# A minibinder against bacterial ribosomal protein uL22

The target, large ribosomal subunit protein uL22: MTATAALRHLRMSPRKLRPLCNEVRGKKVGDAVSFLMACRRKAAVPLLKLVRSAVANADRKGGVDVDNLYIRELLCDQGVTMKRWLTRAKGSASPILKRSSHLKVVLDEFTQ

The starting binder, 72 residues long: SERNRIRVLIYSAQIYFHEYMMGVEHGDDPDPTQRVKDDLMATLQDIEDRGAAGDKAYREVRAMTLAFIASQ

This is the structural model for those sequences.
């Protein structure tokens, strides 16, 4: 039994998300949440919400003990990069790149 | 099941605690930060009202919440 959740068009670069994804991939959900809750990085927030959404989806399917769930897959793909222009003195403009990400988590029950 | 619902509530409390802590540490606007704190406290109370005050993860997030509030 698997459950998934996705978060698309997150206004955060993959560079900030991937280290946390790598730390929690393969963990039991409870262990992943504990790690992310103690983390002082802003990138932990969307990952926590993604995992909670996937757990809620698993519960809605029924027939699962959510305490037996682990993170089977956690994907962080680069999304659209948008340009913003910062007006500088003397009328010039400098580009600012606004990167985005797509997250997907797959939870599965681990074998007992 | 009620057990699964309690687990999801505990995860929500952990998320609210993280958001609240980060909002205080970054000096975010006080009104949204206060709303997160209110949601956190309401969630902790809901867990207790459902009879799950003995859950280890609940006790941990509750203790962290009270300690953080006291440190301000």
């Amino acid at each position: 039994m698997t459950a998934t959740a996705a978060l698309r068009h997150l206004r955060m670069s993959p560079r900030k998300l991937r280290p946390l994804c790598n730390e929690v991939r393969g963990k039991k959900v409870g262990d992943a949440v504990s790690f992310l809750m103690a983390c002082r990085r802003k990138a932990a927030v969307p990952l926590l919400k993604l995992v909670r959404s996937a757990v809620a989806n698993a519960d809605r399917k029924g027939g699962v003990d959510v305490d037996n769930l682990y993170i089977r897959e956690l994907l962080c793909d680069q999304g659209v990069t948008m340009k913003r222009w910062l007006t500088r003195a003397k009328g010039s403009a400098s580009p600012i790149l606004k990167r985005s990400s797509h997250l997907k988590v797959v939870l599965d029950e681990f074998t007992q | 099941s009620e057990r699964n619902r309690i687990r999801v509530l505990i995860y929500s409390a952990q998320i609210y605690f993280h958001e609240y802590m980060m909002g205080v540490e970054h000096g975010d606007d006080p009104d949204p930060t206060q709303r997160v704190k209110d949601d956190l406290m309401a969630t902790l109370q809901d867990i207790e009202d459902r009879g799950a005050a003995g859950d280890k993860a609940y006790r941990e997030v509750r203790a962290m919440t009270l300690a953080f509030i006291a440190s301000q």

The site is a mostly helical face of uL22. Its middle is hydrophobic, formed by V29, V33, M37, V45, L48 and V55. At one end lie the acidic D59, D65 and D67, and at the other the basic R40, R41 and K42. The binder lays its first helix across all of this, with R3, N4 and R7 at the acidic end, Y11, Q14, I15 and H18 over the middle, and M21, M22, E25 and H26 at the basic end.

Nothing here has been assayed: the structures and all effects on binding are a model's predictions. Each candidate is made from, and compared with, the best design so far, called the baseline.

## The two ends of the binding helix

The first candidate carries S1→D and F17→I. Binder S1 only grazes target D59, and F17 is just as loosely placed against target M37. The pair is computed to be unfavorable. D1 finds no lasting partner, I17 still only brushes M37, and binder M21 comes off target R40. An aspartate near the acidic end may be repelled, but the two effects cannot be separated.

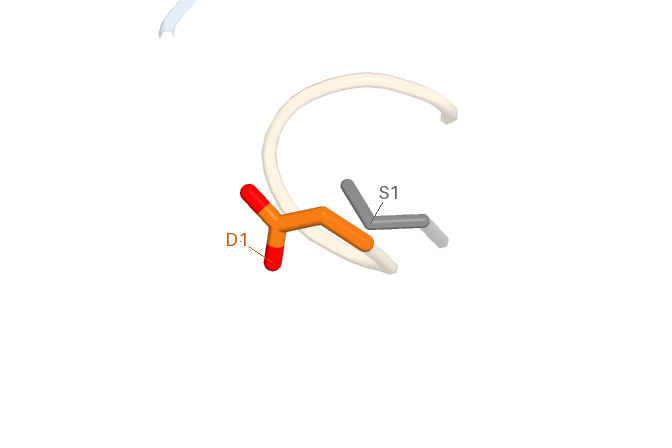
The S1→D edit, with the old side chain gray and the new one orange; target residues, blue in close-ups, are too distant to appear here. Here and below, any dashes link polar atoms that lie close in one sampled model; a bond that most other predictions lack is treated as absent in the text.

Next come R3→I, N4→P and I15→H. Binder R3 forms salt bridges with target D65 and D67, N4 hydrogen-bonds to target D59 and the backbone of V64 and V66, and I15 rests against target L48 and R52. Predicted affinity decreases sharply, and the model can no longer place the binder reliably. Any of the edits could contribute: isoleucine has no charge, proline has no side-chain amide, and histidine brings a polar ring to a leucine contact.

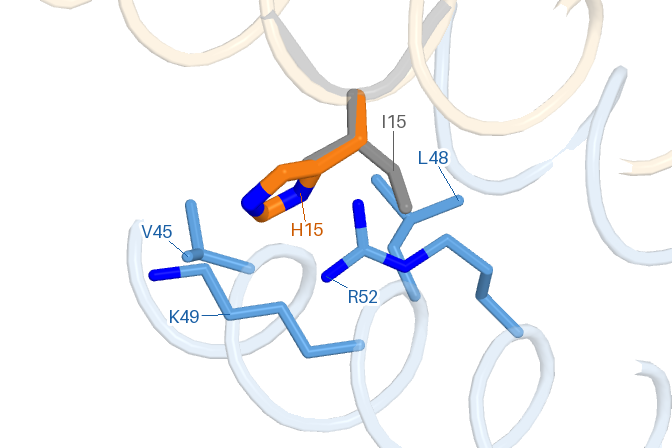
I15→H, overlaid on the baseline pose, beside target V45, L48, K49 and R52.

H26→E replaces a histidine that leans on target K42. The edit is predicted to destabilize the complex. Despite the lysine nearby, E26 makes no persistent contact, and binder E25 loses its salt bridge to target R40. Perhaps the adjacent glutamates disturb each other, so that a complementary charge never becomes an ion pair.

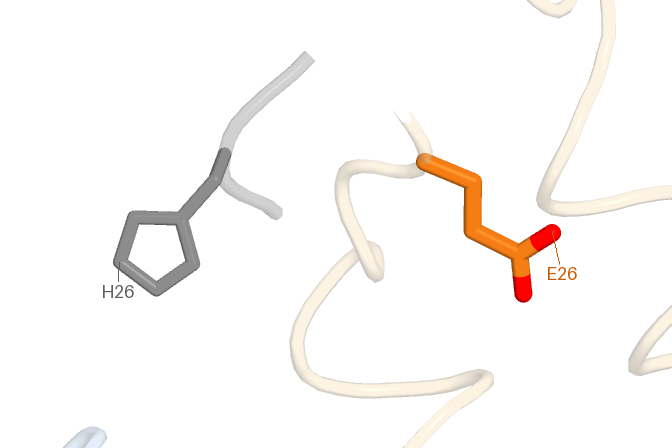
H26→E, with the old binder overlaid on the new pose and no target residue near enough to draw.

Another candidate combines F17→H, at the fringe of target M37, with M22→K, where the methionine lies along target R40, R41 and K42. Predicted affinity decreases. H17 has no stable contact, and K22 leaves the basic stretch for target V45. Binder Q14, H18 and M21 also lose contacts with target V33, C39 and R40, respectively. A likely cause is the positive charge placed against three basic residues.

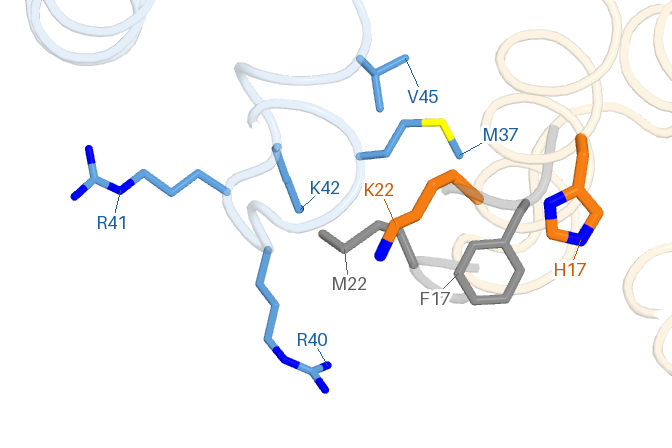
M22→K and F17→H with target M37, R40, R41, K42 and V45.

## The supporting helix and the hydrophobic middle

K56→P changes a residue in the binder's third helix that has no regular contact with uL22. It is computed to be favorable and enters the baseline. P56 does not engage the target either, but binder R7 now lies against target D67, and F17 settles onto target M37. The effect is presumably indirect, perhaps a small adjustment of the fold; the contacts do not reveal how it arises.

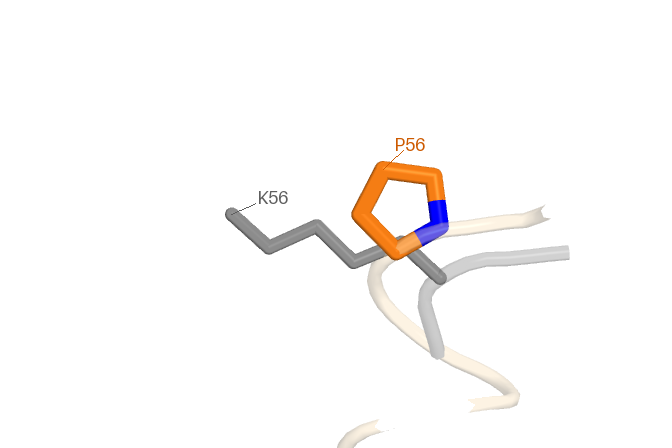
K56→P, with no target residue in drawing range.

I15→T and E25→D then shorten two side chains, the isoleucine that touches target L48 and R52 and the glutamate paired with target R40. Predicted affinity increases, and both edits are carried forward. T15 keeps L48 and meets target K49 in place of R52, while D25 gives up the salt bridge. Binder V8 gains target A56 and M22 gains target V45, as binder F17 and M64 leave target M37. The smaller threonine may let the helix seat differently, though neither edit is tested alone.

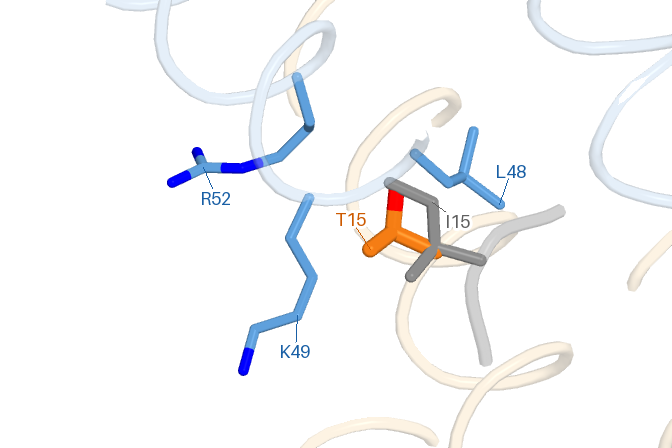
I15→T among target L48, K49 and R52.

In this baseline, binder R5 makes a salt bridge with target D59, and Q14 lies over target V33 and M37. The candidate with R5→E and Q14→N is predicted to destabilize the complex strongly. N14 keeps both neighbors, but E5 has no partner, and binder V8 slips off D59. New contacts from binder N4 to D59 and from Y11 to target R52 do not compensate. Reversing a charge beside an aspartate is the likelier cause, although the shorter amide may share in it.

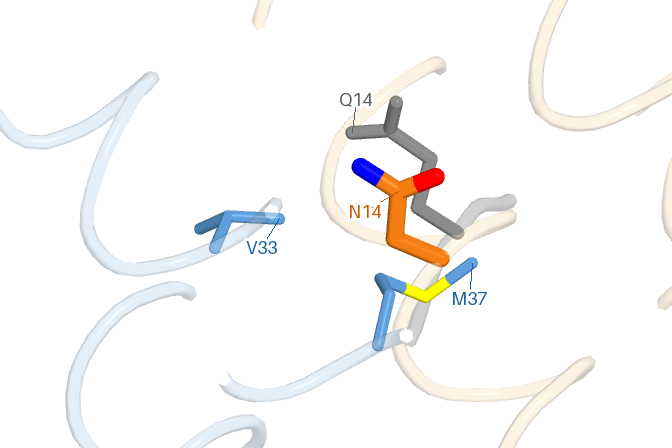
Q14→N against target V33 and M37.

Q14→G removes the side chain over target V33 and M37, while M21→I alters the residue resting on target R40. Together they are computed to be unfavorable. G14 only skims target M37 and L48, and I21 hardly reaches R40, though binder N4 and Y11 again pick up target D59 and R52. Thinner packing at both positions could explain this, as could glycine's low helix propensity.

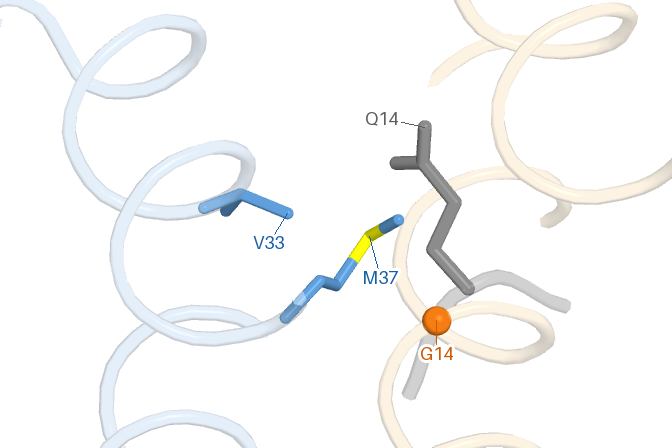
Q14→G beside target V33 and M37.

The following candidate has N4→L, Q14→F and H18→W. Binder N4 hydrogen-bonds to the target backbone at V64 and V66, and Q14 covers target V33 and M37. Binder H18 sits among target M37, A44, V45 and L48, bonding to the backbone of L36 and C39. Predicted affinity falls steeply. No dependable binding mode emerges, so the explanation is tentative: two larger rings may crowd the middle, and leucine cannot supply the asparagine's hydrogen bonds.

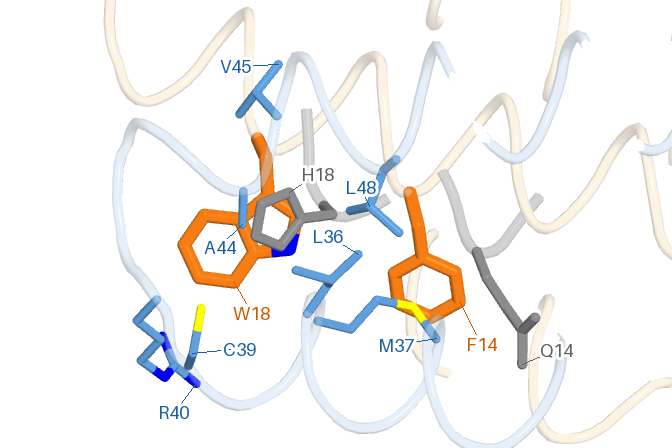
H18→W and Q14→F with target L36, M37, C39, R40, A44, V45 and L48.

H18→W also appears with N4→Y and R5→N, replacing the same two backbone-binding residues along with the arginine paired with target D59. This set is computed to be highly unfavorable, and the binder's position is again uncertain. Tryptophan may be too large for the histidine's niche, but both candidates that carry it also replace N4, so it cannot take the blame alone.

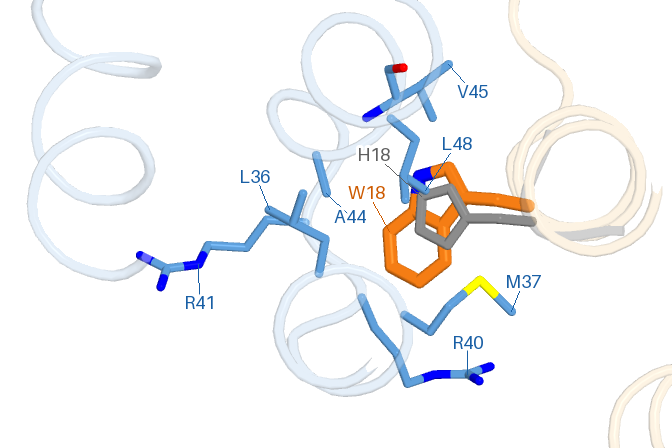
H18→W surrounded by target L36, M37, R40, R41, A44, V45 and L48.

## The acidic patch and its neighbors

R3→L and R5→K edit the binder arginines that reach the target's aspartates, R3 to D65 and D67 and R5 to D59. They are predicted to destabilize the complex severely, leaving no trustworthy pose. Since lysine keeps the charge at position 5, losing the charge at position 3 is the more plausible cause.

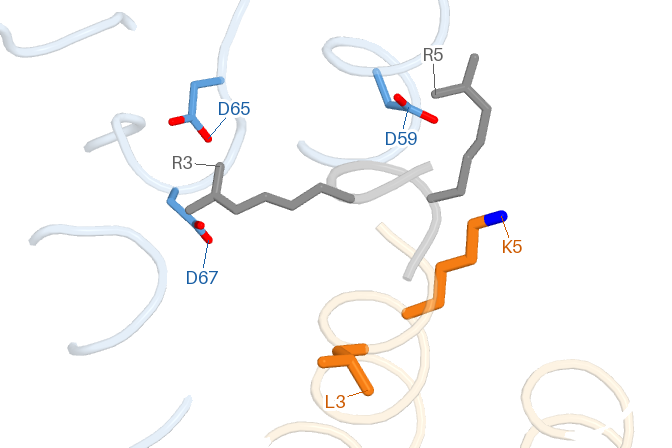
R3→L and R5→K, overlaid on the baseline pose, near target D59, D65 and D67.

R7→K, Y11→R and S12→D arrive together. Binder R7 touches target V66 and pairs with D67, Y11 covers target V29, G30, V33 and V55, and S12 hydrogen-bonds to target R52. Predicted affinity decreases greatly. Yet each new residue finds a salt bridge, K7 and R11 with D67 and D12 with R52. Meanwhile R11 leaves G30 and V55 uncovered, binder V8 loses target A56, and E19 loses its bridge to target K49. Ion pairs probably cannot replace an aromatic ring on a bed of valines, though that edit is not isolated.

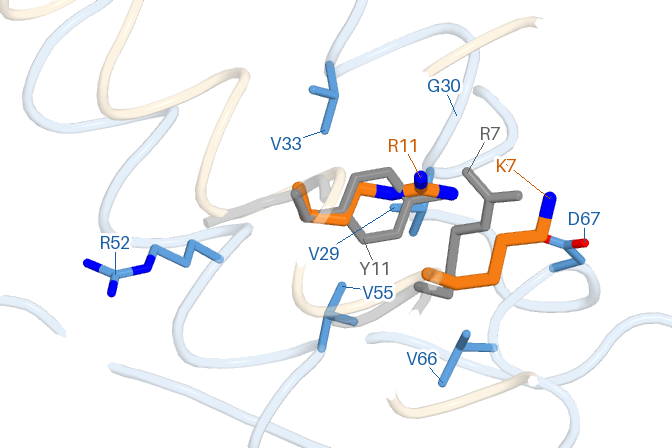
Y11→R and R7→K with target V29, G30, V33, R52, V55, V66 and D67.

## The basic stretch

The next candidate brings Y16→D, M22→I and D25→E. Binder Y16 and D25 have no sustained contacts, while M22 lies against target R40, K42 and V45. The combination is predicted to stabilize the complex and becomes the baseline. D16 stays free, I22 keeps the methionine's neighbors, and E25 lies along R40 and restores the salt bridge. Glutamate's extra methylene plausibly supplies the reach, but this comparison cannot divide the credit.

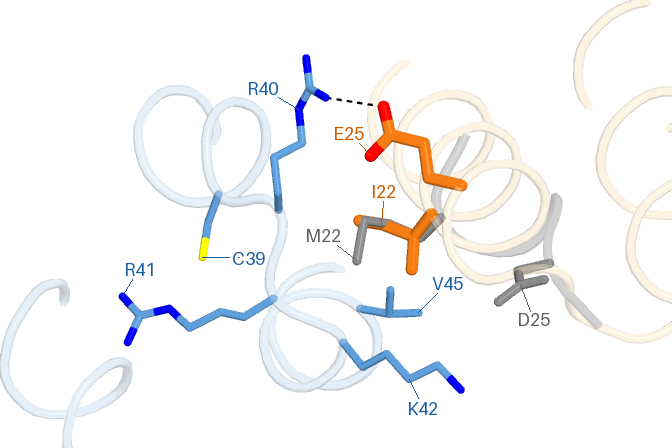
M22→I and D25→E beside target C39, R40, R41, K42 and V45.

I22→M reverses just one of those edits, at the residue touching target R40, K42 and V45. It is computed to be unfavorable. The methionine misses V45, binder E25 no longer nestles against R40, and binder D28 loses a salt bridge to K42, although D16 gains one with target R52. Isoleucine therefore contributes in this setting, perhaps because its stiffer, branched side chain steadies the surrounding contacts.

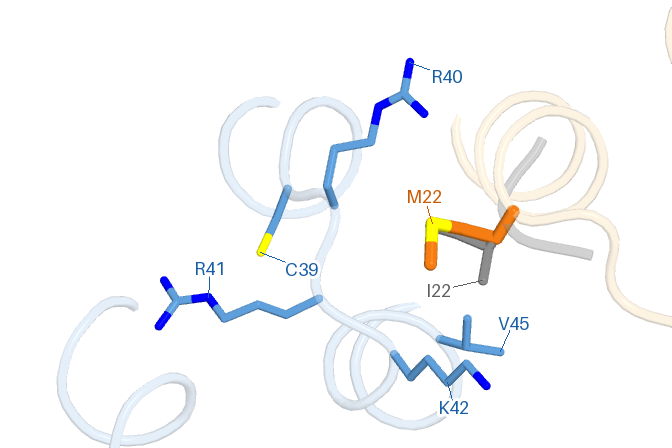
I22→M with target C39, R40, R41, K42 and V45.

E25→K reverses the charge of the binder residue paired with target R40. Predicted affinity decreases. K25 now puts a positive charge close to the arginine, and binder M21 loses its hold there too. Repulsion in place of attraction is the natural reading.

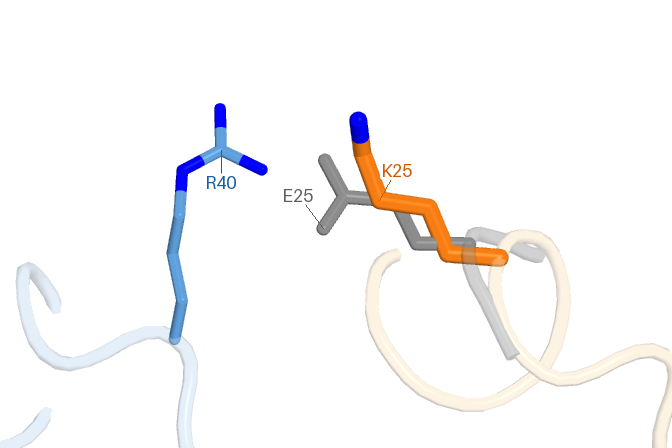
E25→K next to target R40.

## From the central niche to the acidic end

H18→V is paired with I69→L. Binder H18 bonds to the backbone of target L36 and C39 amid M37, A44, V45 and L48, whereas I69, in the third helix, has no lasting contact. Predicted affinity is essentially unchanged, and the baseline stays. V18 loses the hydrogen bonds and keeps only M37 and L48, while binder M64 regains M37 and D16 pairs with target R52. Those gains may offset the loss, or the histidine's bonds may do little more than repay the cost of burying a polar ring.

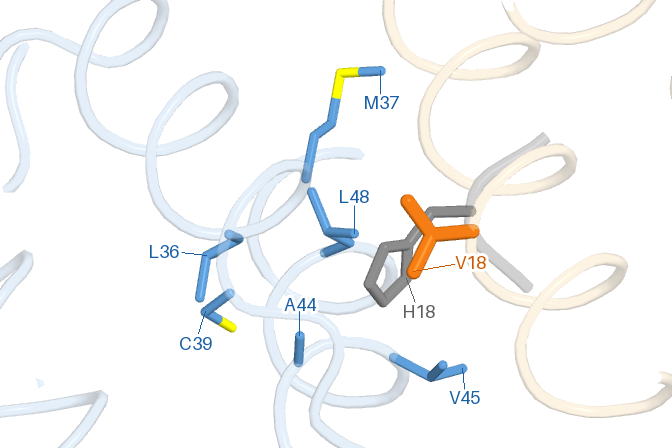
H18→V among target L36, M37, C39, A44, V45 and L48.

R3→F, made alone, replaces the arginine bridging target D65 and D67. It is computed to be strongly unfavorable. F3 still rests on D67 but cannot form salt bridges, and a new contact between binder M64 and target M37 does not make up for them. This supports the inference that lost charge also hurt the candidates with isoleucine or leucine here.

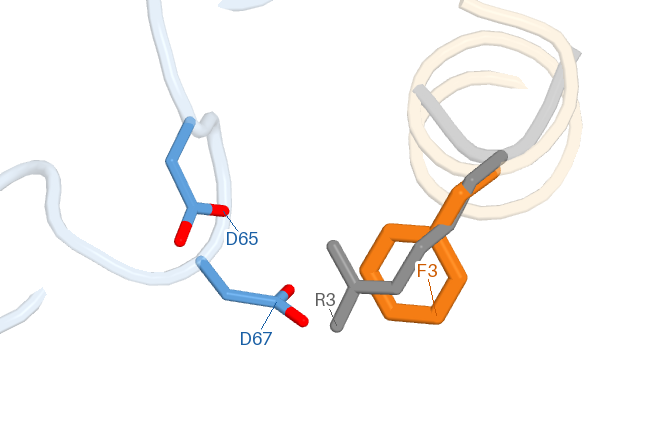
R3→F beside target D65 and D67.

## The whole interface

The best design overall carries I15→T, Y16→D, M22→I and K56→P, with position 25 back at its original glutamate. Its predicted affinity is far higher than that of the starting binder, and its interface is modelled with confidence.

Its sequence: SERNRIRVLIYSAQTDFHEYMIGVEHGDDPDPTQRVKDDLMATLQDIEDRGAAGDPAYREVRAMTLAFIASQ

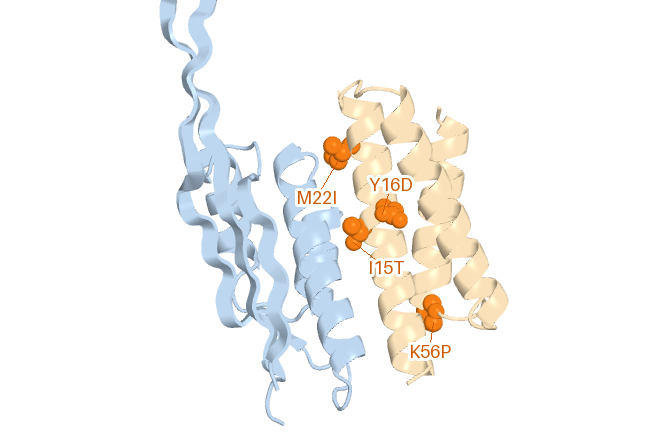
The final complex, with the target pale blue, the binder pale orange and side chains that differ from the start as orange spheres.

The predictions favor a helix that is positive at the target's acidic end, closely packed across the middle and negative at the basic end. The clearest preferences, each tested by a single edit, are for binder R3 against target D65 and D67, I22 against target R40, K42 and V45, E25 against R40, and H26 against K42. Combined edits suggest keeping the amide of binder N4 on the target backbone, the ring of Y11 on the target's valines, and the length of Q14 and M21. They also favor a small residue such as threonine at binder position 15. Position 18 appears to accept histidine or valine, and proline at 56 helps from outside the interface.

The predictions argue against hydrophobic replacements for binder R3, lysines facing the basic stretch, and glutamate at 26. With less certainty, they also disfavor acidic residues near target D59, a charge in place of binder Y11, and bulky rings at binder positions 14 and 18.